# Antibody swaps against a Bacillales nucleotidyl transferase domain protein

The target is a polymerase nucleotidyl transferase domain-containing protein from Bacillales.

Target sequence: MEPEHIDFFIFGSYLYSVNPNDVDLIVIYDSHIYNGTNIFYECFKLINLIEETLGLPVDVTYLSIDEEIETQFVKIVEAKSINDIFNIGINHCK

Starting antibody Fv, numbered sequentially along each chain: VH: QVQLVQSGAEVKKPGASVKVSCKASGYNITDHGMHWVRQAPGQGLEWMGYILPRTGYAKYNEKFKGKATMTSDTSASTAYMELSSLRSDDTAVYYCARFDLEDIALSYWGQGTTVTVSS VL: DIVMTQSPSTLSASVGDRVTITCKASQSIDIFVAWYQQKPGKAPKLLISDATNLQSGVPSRFSGSGSGTEFTLTISSLQPDDFATYFCQQWVYKPLTFGQGTKLEIK

Predicted structure:
């Protein structure tokens, strides 16, 4: 069975500053499963968990897989997967 | 058991300031956001903001920016809220409450601190 | 700001009655509503989270329903201990906002 796959990346000052003011998060979702509205609610609890864990506000950018392919936003902002940053295996919000 | 114990009632004159404390026990305060909620006499509940004690990051309801300052002392397991330049319409009960992610709610509340501002 | 509008503002009821309190959000907040009970001189007490999740230690006569913009709190058979003021609260948009409250009074 194919799991609901959602990818999470961090970019910006959290990666590269000694005193970041926020966490810039990218959520990449499959538009065959989610749309822009329901992905927001689907990930709502995870976003709050990240905020509580890191003690910093989280600023989220939501992109479909097709939007990421077209824009190459992860590459452009030099984002890193949260799974690599924290040595974990999150691939869905729940 | 989680418990939030607030400092006692305060009577202040206009122009003074007050610092309300909220001592947490039964958990590590760096694991949860601490919210502040006020209730004016005979009125409903009004969200003032929260602090994330792990870093000291605070988010304020715009209405209370410049009025309220939220801080914490993790070694004392205590959150603080200071109100400055008090006016009579700052008279209210002020609650601290712990955010619980599992419930997306304020699951534990302090007993409240009554601040009375009168000339 | 999201306006949470409760109705009714005051409700008179008798022990044993079924009571329904509604809360309308000015825009969709999915299920992220909490309900609180407050008795005079006391802090609010959480009853329900995520619109429907009954908190531990809360009597089973309390229930919540709704999603999107309209939410209800129901007490299936009112008891003397239930006379209080009830508040809903939304969690999606800052500033977080409460409903204005519903005072439940004994008839």
């Amino acid at each position: 069975m194919e799991p609901e796959h959602i990818d999470f990346f961090i970019f910006g000052s959290y990666l590269y500053s000694v005193n970041p003011n926020d966490v810039d998060l990218i959520v990449i979702y499959d538009s065959h499963i989610y749309n822009g509205t329901n992905i927001f609610y689907e990930c709502f609890k995870l976003i709050n968990l990240i905020e509580e864990t890191l003690g910093l506000p989280v600023d989220v950018t939501y992109l479909s897989i097709d939007e990421e392919i077209e824009t190459q936003f992860v590459k452009i902002v030099e984002a890193k997967s949260i799974n690599d940053i924290f040595n974990i295996g999150i691939n869905h919000c729940k | 058991q989680v418990q939030l114990v607030q400092s006692g009632a305060e009577v202040k004159k206009p122009g003074a300031s007050v610092k309300v404390s909220c001592k947490a026990s039964g958990y590590n305060i760096t694991d949860h956001g601490m919210h502040w909620v006020r209730q004016a006499p005979g009125q409903g509940l009004e969200w003032m903001g929260y602090i994330l004690p792990r870093t000291g990051y605070a988010k304020y309801n715009e209405k209370f920016k410049g009025k309220a300052t939220m801080t914490s002392d993790t070694s004392a397991s205590t959150a603080y809220m200071e109100l400055s330049s008090l006016r009579s319409d700052d008279t209210a009960v002020y609650y601290c409450a712990r955010f619980d992610l599992e419930d997306i709610a304020l699951s534990y509340w302090g007993q409240g601190t009554t601040v009375t501002v009168s000339s | 700001d999201i306006v949470m509008t409760q109705s009714p503002s005051t409700l008179s009821a008798s022990v044993g009655d079924r009571v329904t309190i509604t809360c309308k959000a000015s825009q969709s907040i999915d299920i992220f509503v909490a309900w609180y009970q407050q008795k005079p001189g006391k802090a609010p007490k959480l009853l329900i989270s995520d619109a429907t999740n009954l908190q531990s230690g809360v009597p089973s006569r309390f229930s919540g329903s709704g999603s999107g913009t309209e939410f209800t709190l129901t007490i299936s058979s009112l008891q003397p201990d239930d006379f209080a003021t009830y508040f809903c609260q939304q969690w999606v948009y800052k500033p977080l906002t409460f409903g204005q409250g519903t005072k439940l009074e004994i008839k």

All structures and binding outcomes here are computed rather than measured.

## 1. Heavy-chain His32→Val

For this mutant, predicted association with the target is on par with the starting design, which remains the incumbent. Either side chain at this CDR-H1 position only grazes target Glu52. Elsewhere, heavy-chain Leu101 loses its packing while heavy-chain Asp103 gains a salt bridge to target Lys45, changes that may offset each other.

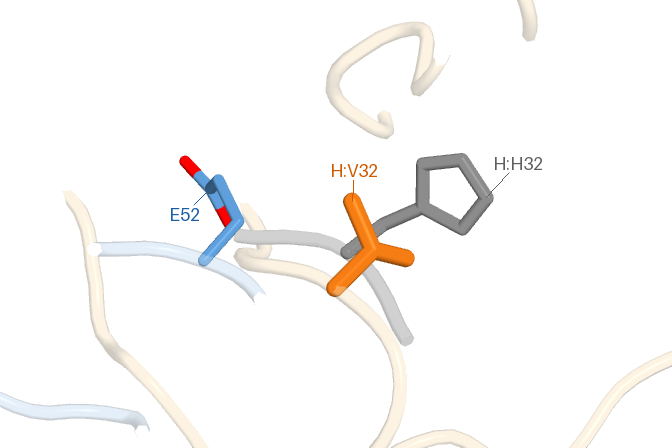
Heavy-chain His32→Val beside target Glu52, with the old side chain gray, the new one orange and target residues blue. Here and below, any dashes link polar atoms that lie close in one sampled model; some don't hold up in repeat predictions, and the text doesn't count them.

## 2. Light-chain Tyr93→Val

The modeled complex suggests that this swap leaves binding about unchanged. The CDR-L3 tyrosine only brushes target Tyr41, and valine makes no lasting contact, so there seems little to lose in this background. Tyrosine stays.

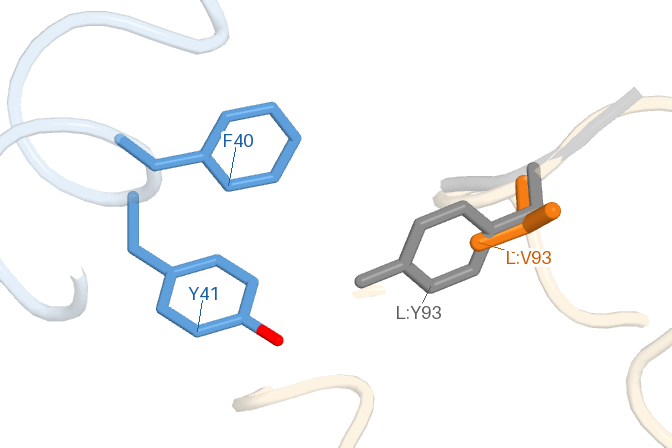
Light-chain Tyr93→Val with target Phe40 and Tyr41.

## 3. Heavy-chain Arg54→Gln

Following this swap, the antibody is expected to bind less tightly than the incumbent. The CDR-H2 arginine hydrogen-bonds to the backbone of target Thr53, whereas glutamine cannot be placed reliably. Arginine's reach, or its positive charge near an acidic stretch of the target, may be what matters. It stays.

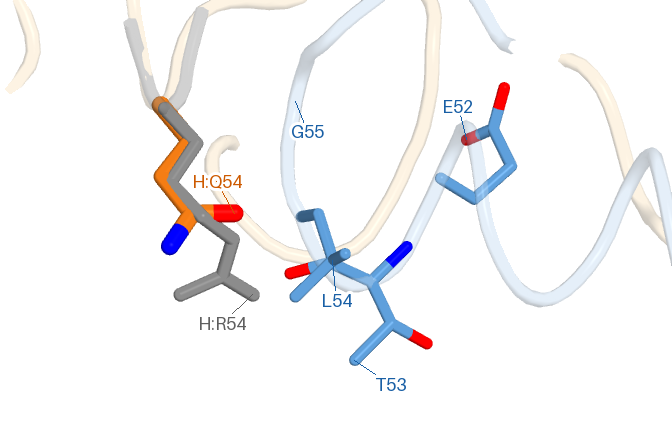
Heavy-chain Arg54→Gln with target Glu52, Thr53, Leu54 and Gly55.

## 4. Heavy-chain Ile104→Ser + light-chain Ile29→Val

This mutant's predicted association is favored over the incumbent's, and both swaps carry forward. In CDR-H3, isoleucine lies against target Phe44 and Lys45; serine instead hydrogen-bonds to Lys45, a natural partner for a hydroxyl. In CDR-L1, position 29 skims target Tyr41 before and after.

Light-chain Trp91 and Val92 also settle against target Phe44, and light-chain Tyr93 against target Phe40, while heavy-chain Phe99 eases off target Glu52. Smaller side chains may let CDR-L3 sit closer, but neither swap can be credited alone.

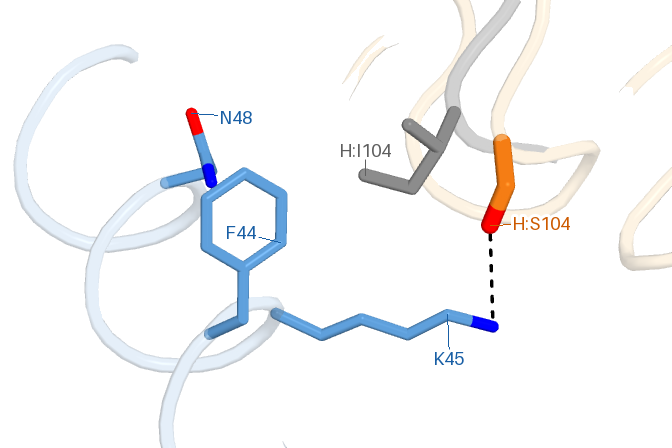
Heavy-chain Ile104→Ser with target Phe44, Lys45 and Asn48.

## 5. Heavy-chain Leu101→Asp

The model suggests essentially no change in binding, so the incumbent stands. The CDR-H3 leucine rests on target Lys45, Asn48 and Leu49. Aspartate keeps only Leu49 and brings its negative charge near target Glu52. That looks costly, though renewed packing of heavy-chain Phe99 against that glutamate may compensate.

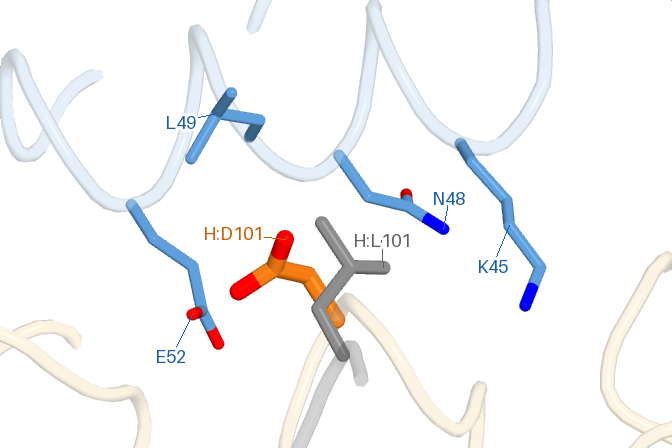
Heavy-chain Leu101→Asp with target Lys45, Asn48, Leu49 and Glu52.

## 6. Heavy-chain Phe99→Tyr + light-chain Ile31→Tyr

With these swaps, the antibody is predicted to bind about as tightly as the incumbent. In CDR-H3, phenylalanine grazes target Glu52; tyrosine presses against it and hydrogen-bonds to target Asn48. The CDR-L1 tyrosine brushes target Lys45 and Lys94, where isoleucine has no stable contact. Light-chain Trp91 loses its packing with target Phe44, possibly cancelling any gain. Neither swap is kept.

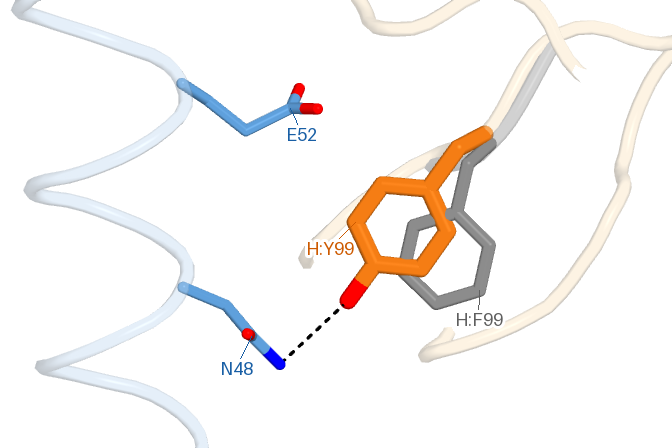
Heavy-chain Phe99→Tyr with target Asn48 and Glu52.

## 7. Heavy-chain Tyr57→Trp

Computed association is level with the incumbent's, and tyrosine stays. Either ring at this CDR-H2 position lies against target Pro57, a common pairing for aromatics. Heavy-chain Tyr50 and Leu52 add packing with target Glu51 and Leu56, respectively, without evident benefit.

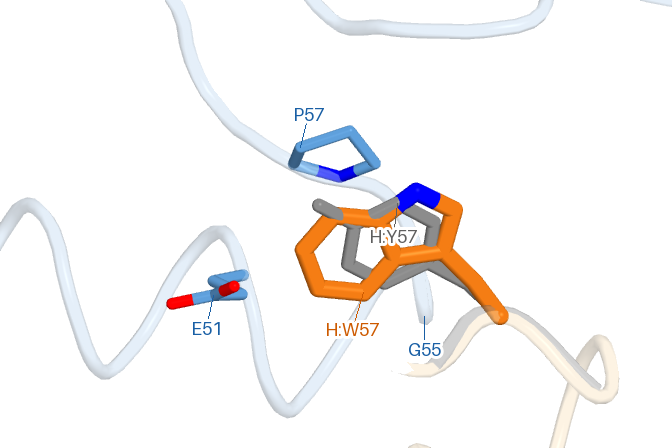
Heavy-chain Tyr57→Trp with target Glu51, Gly55 and Pro57.

## 8. Heavy-chain Leu101→Val

The modeled complex suggests that this swap tightens binding, making the mutant the incumbent. Valine retains leucine's contacts with target Lys45, Asn48 and Leu49 and adds Glu52. Heavy-chain Phe99 closes onto target Asn48 and Glu52, and heavy-chain Leu52 onto target Leu56, although light-chain Trp91 and Val92 ease off target Phe44.

A compact nonpolar group probably fits this helix face better. Aspartate is also short but brings no predicted gain, perhaps because of its charge.

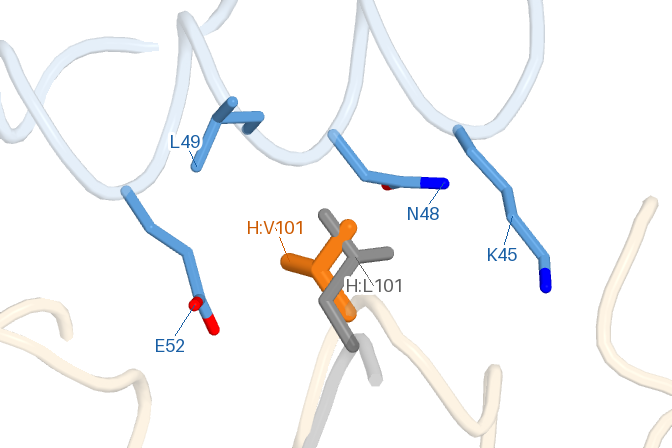
Heavy-chain Leu101→Val with target Lys45, Asn48, Leu49 and Glu52.

## 9. Heavy-chain Ser104→Val

After this swap, binding is expected to be about as tight as before, so serine stays. In the current incumbent, serine only skims target Phe44 and Lys45. Valine makes firmer contact with Lys45, but light-chain Tyr93 loses its hold on target Phe40 and Tyr41, and heavy-chain Arg54 its packing with target Leu54. The trade appears even.

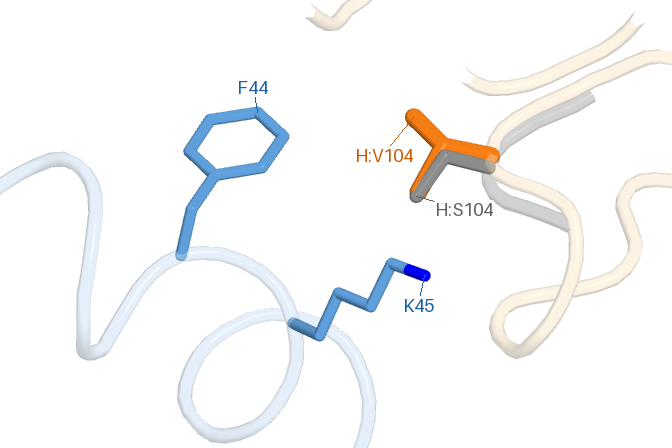
Heavy-chain Ser104→Val with target Phe44 and Lys45.

## 10. Light-chain Trp91→Val

Predicted association favors this mutant, which becomes the incumbent. Both side chains merely graze target Phe44, so direct contacts do not explain the result. Removing bulk may help the neighbors in CDR-L3: Val92 regains target Phe44, and Tyr93 now leans on target Tyr41. Meanwhile, heavy-chain Leu52 loses packing with target Leu56, and heavy-chain Phe99 with target Asn48 and Glu52.

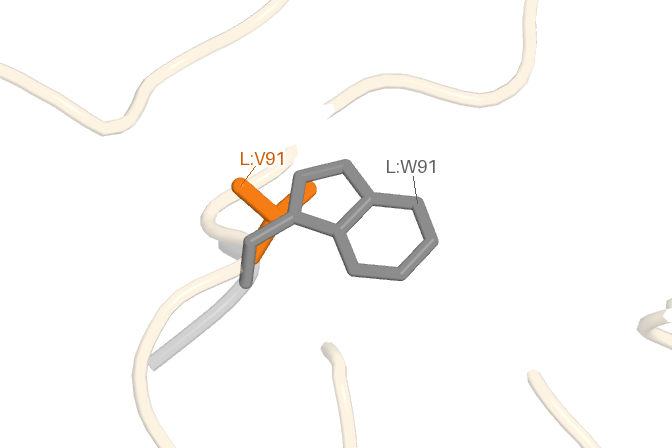
Close-up of light-chain Trp91→Val.

## 11. Light-chain Val91→Ile + light-chain Tyr93→Asp

The model suggests that this pair leaves binding much the same, and neither swap is kept. Position 91 still just brushes target Phe44. Aspartate gives up tyrosine's packing with target Phe40 and Tyr41 and its hydrogen bond to the latter. Light-chain Val92 also loses target Phe44, and heavy-chain Arg54 loses target Leu54. The contacts do not explain why these losses are tolerated.

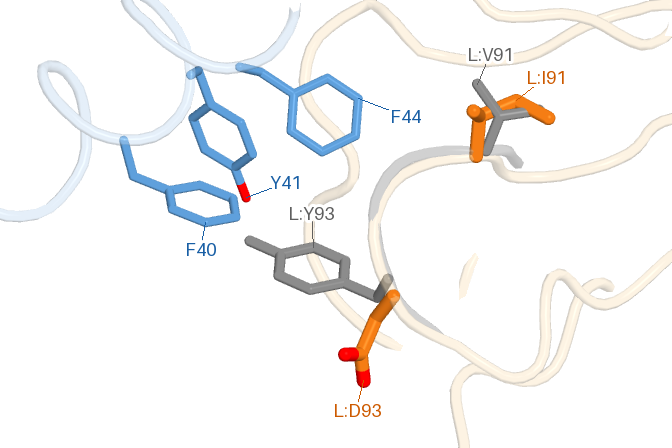
Light-chain Val91→Ile + light-chain Tyr93→Asp with target Phe40, Tyr41 and Phe44.

## 12. Heavy-chain Ser104→Gly

Following this swap, the antibody is predicted to bind about as tightly as the incumbent. Serine lightly touches target Phe44 and Lys45, and glycine only Lys45. The hydroxyl therefore seems dispensable in this background, though serine stays.

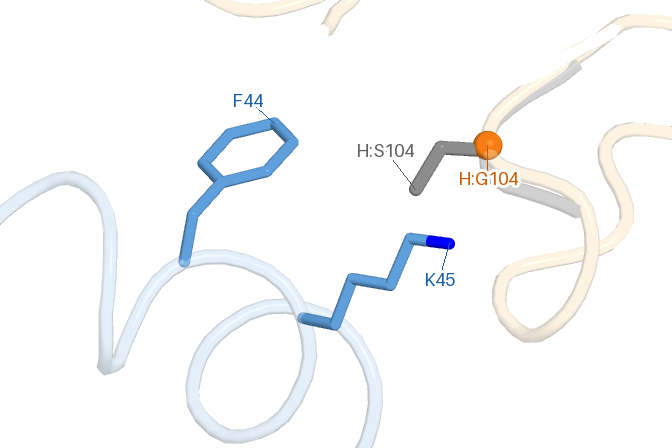
Heavy-chain Ser104→Gly with target Phe44 and Lys45.

## 13. Heavy-chain Phe99→Tyr

With this swap alone, computed association is on par with the incumbent's. Tyrosine replaces glancing contacts at target Asn48 and Glu52 with a hydrogen bond to Asn48. Polar groups must shed water to pair up, which may leave little net gain. Phenylalanine stays.

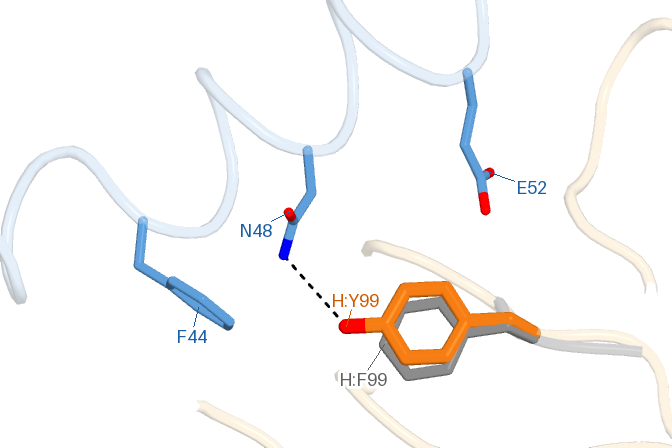
Heavy-chain Phe99→Tyr with target Phe44, Asn48 and Glu52.

## 14. Light-chain Val92→Tyr

The modeled complex suggests that this swap loosens binding, so the incumbent stands. Valine nestles among target Phe40, Tyr41 and Phe44, whereas tyrosine misses Phe40. Neighboring light-chain Tyr93 also loses its contacts with target Phe40 and Tyr41, although light-chain Ser28 gains a hydrogen bond to the latter. The larger ring probably fits this aromatic cluster poorly.

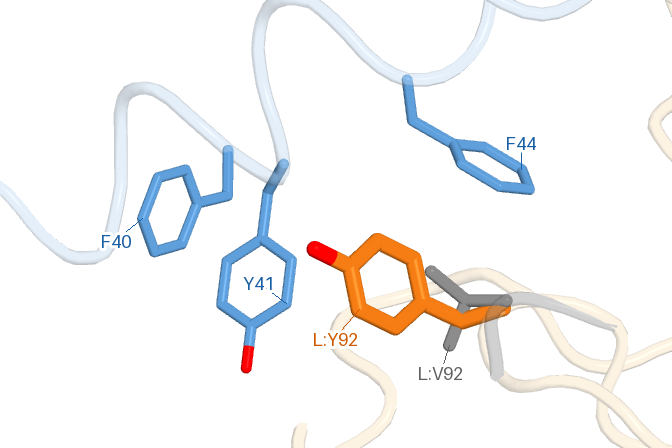
Light-chain Val92→Tyr with target Phe40, Tyr41 and Phe44.

## 15. Light-chain Val91→Ala

This mutant is expected to bind about as tightly as the incumbent, and valine stays. Alanine, like valine, only skims target Phe44. This fits the idea that shedding tryptophan's bulk matters more than which smaller residue replaces it.

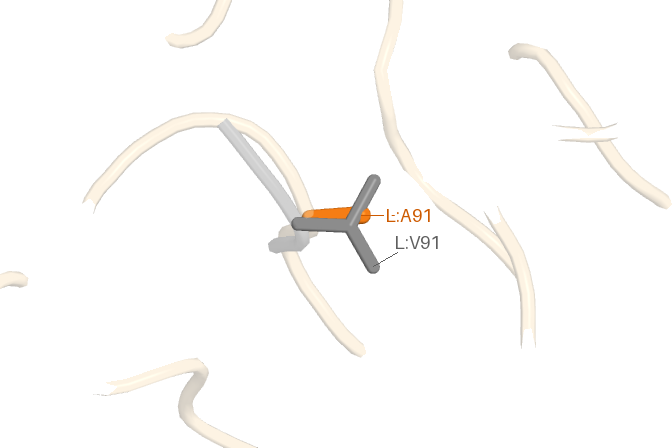
Close-up of light-chain Val91→Ala.

## What the predictions favor

The best design overall is mutant 10, carrying heavy-chain Leu101→Val + Ile104→Ser and light-chain Ile29→Val + Trp91→Val. Its predicted binding is far better than the starting design's, and its interface is modeled with confidence.

Final sequence: VH: QVQLVQSGAEVKKPGASVKVSCKASGYNITDHGMHWVRQAPGQGLEWMGYILPRTGYAKYNEKFKGKATMTSDTSASTAYMELSSLRSDDTAVYYCARFDVEDSALSYWGQGTTVTVSS VL: DIVMTQSPSTLSASVGDRVTITCKASQSVDIFVAWYQQKPGKAPKLLISDATNLQSGVPSRFSGSGSGTEFTLTISSLQPDDFATYFCQQVVYKPLTFGQGTKLEIK

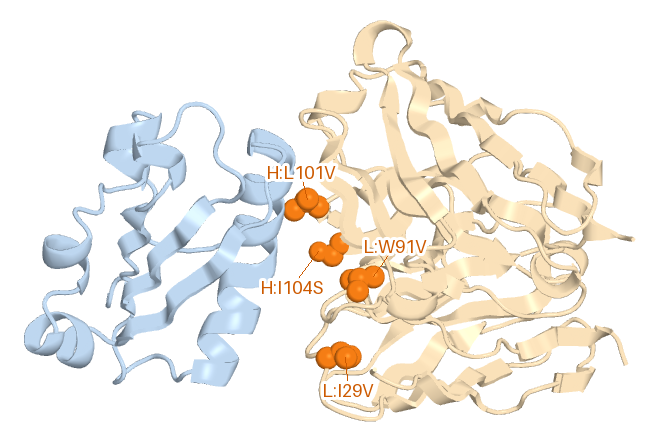
The final complex, with the target pale blue, the antibody pale orange and side chains that differ from the start as orange spheres.

Along the target's helical surface, the predictions favor compact nonpolar side chains: heavy-chain Val101 against target Lys45, Asn48, Leu49 and Glu52, and light-chain Val92 against target Phe40, Tyr41 and Phe44. A small neighbor at light-chain position 91 appears to help. Light-chain Phe32 adds aromatic packing, and light-chain Asp50 forms a salt bridge with target Lys45, though neither is tested by a swap.

Where the helix runs into a loop, the predictions favor heavy-chain Arg54 bonded to the backbone of target Thr53, and accept tyrosine or tryptophan at heavy-chain position 57 over target Pro57. Heavy-chain Gly33, Tyr50 and Thr55, also unvaried, hydrogen-bond to target Glu52, Glu51 and Gly55, respectively.

Heavy-chain positions 32, 99 and 104 and light-chain position 93 tolerate the alternatives tried, and an extra hydrogen bond need not improve predicted binding. The predictions argue against bulky aromatics at light-chain positions 91 and 92, against glutamine at heavy-chain position 54, and against choosing leucine or aspartate over valine at heavy-chain position 101.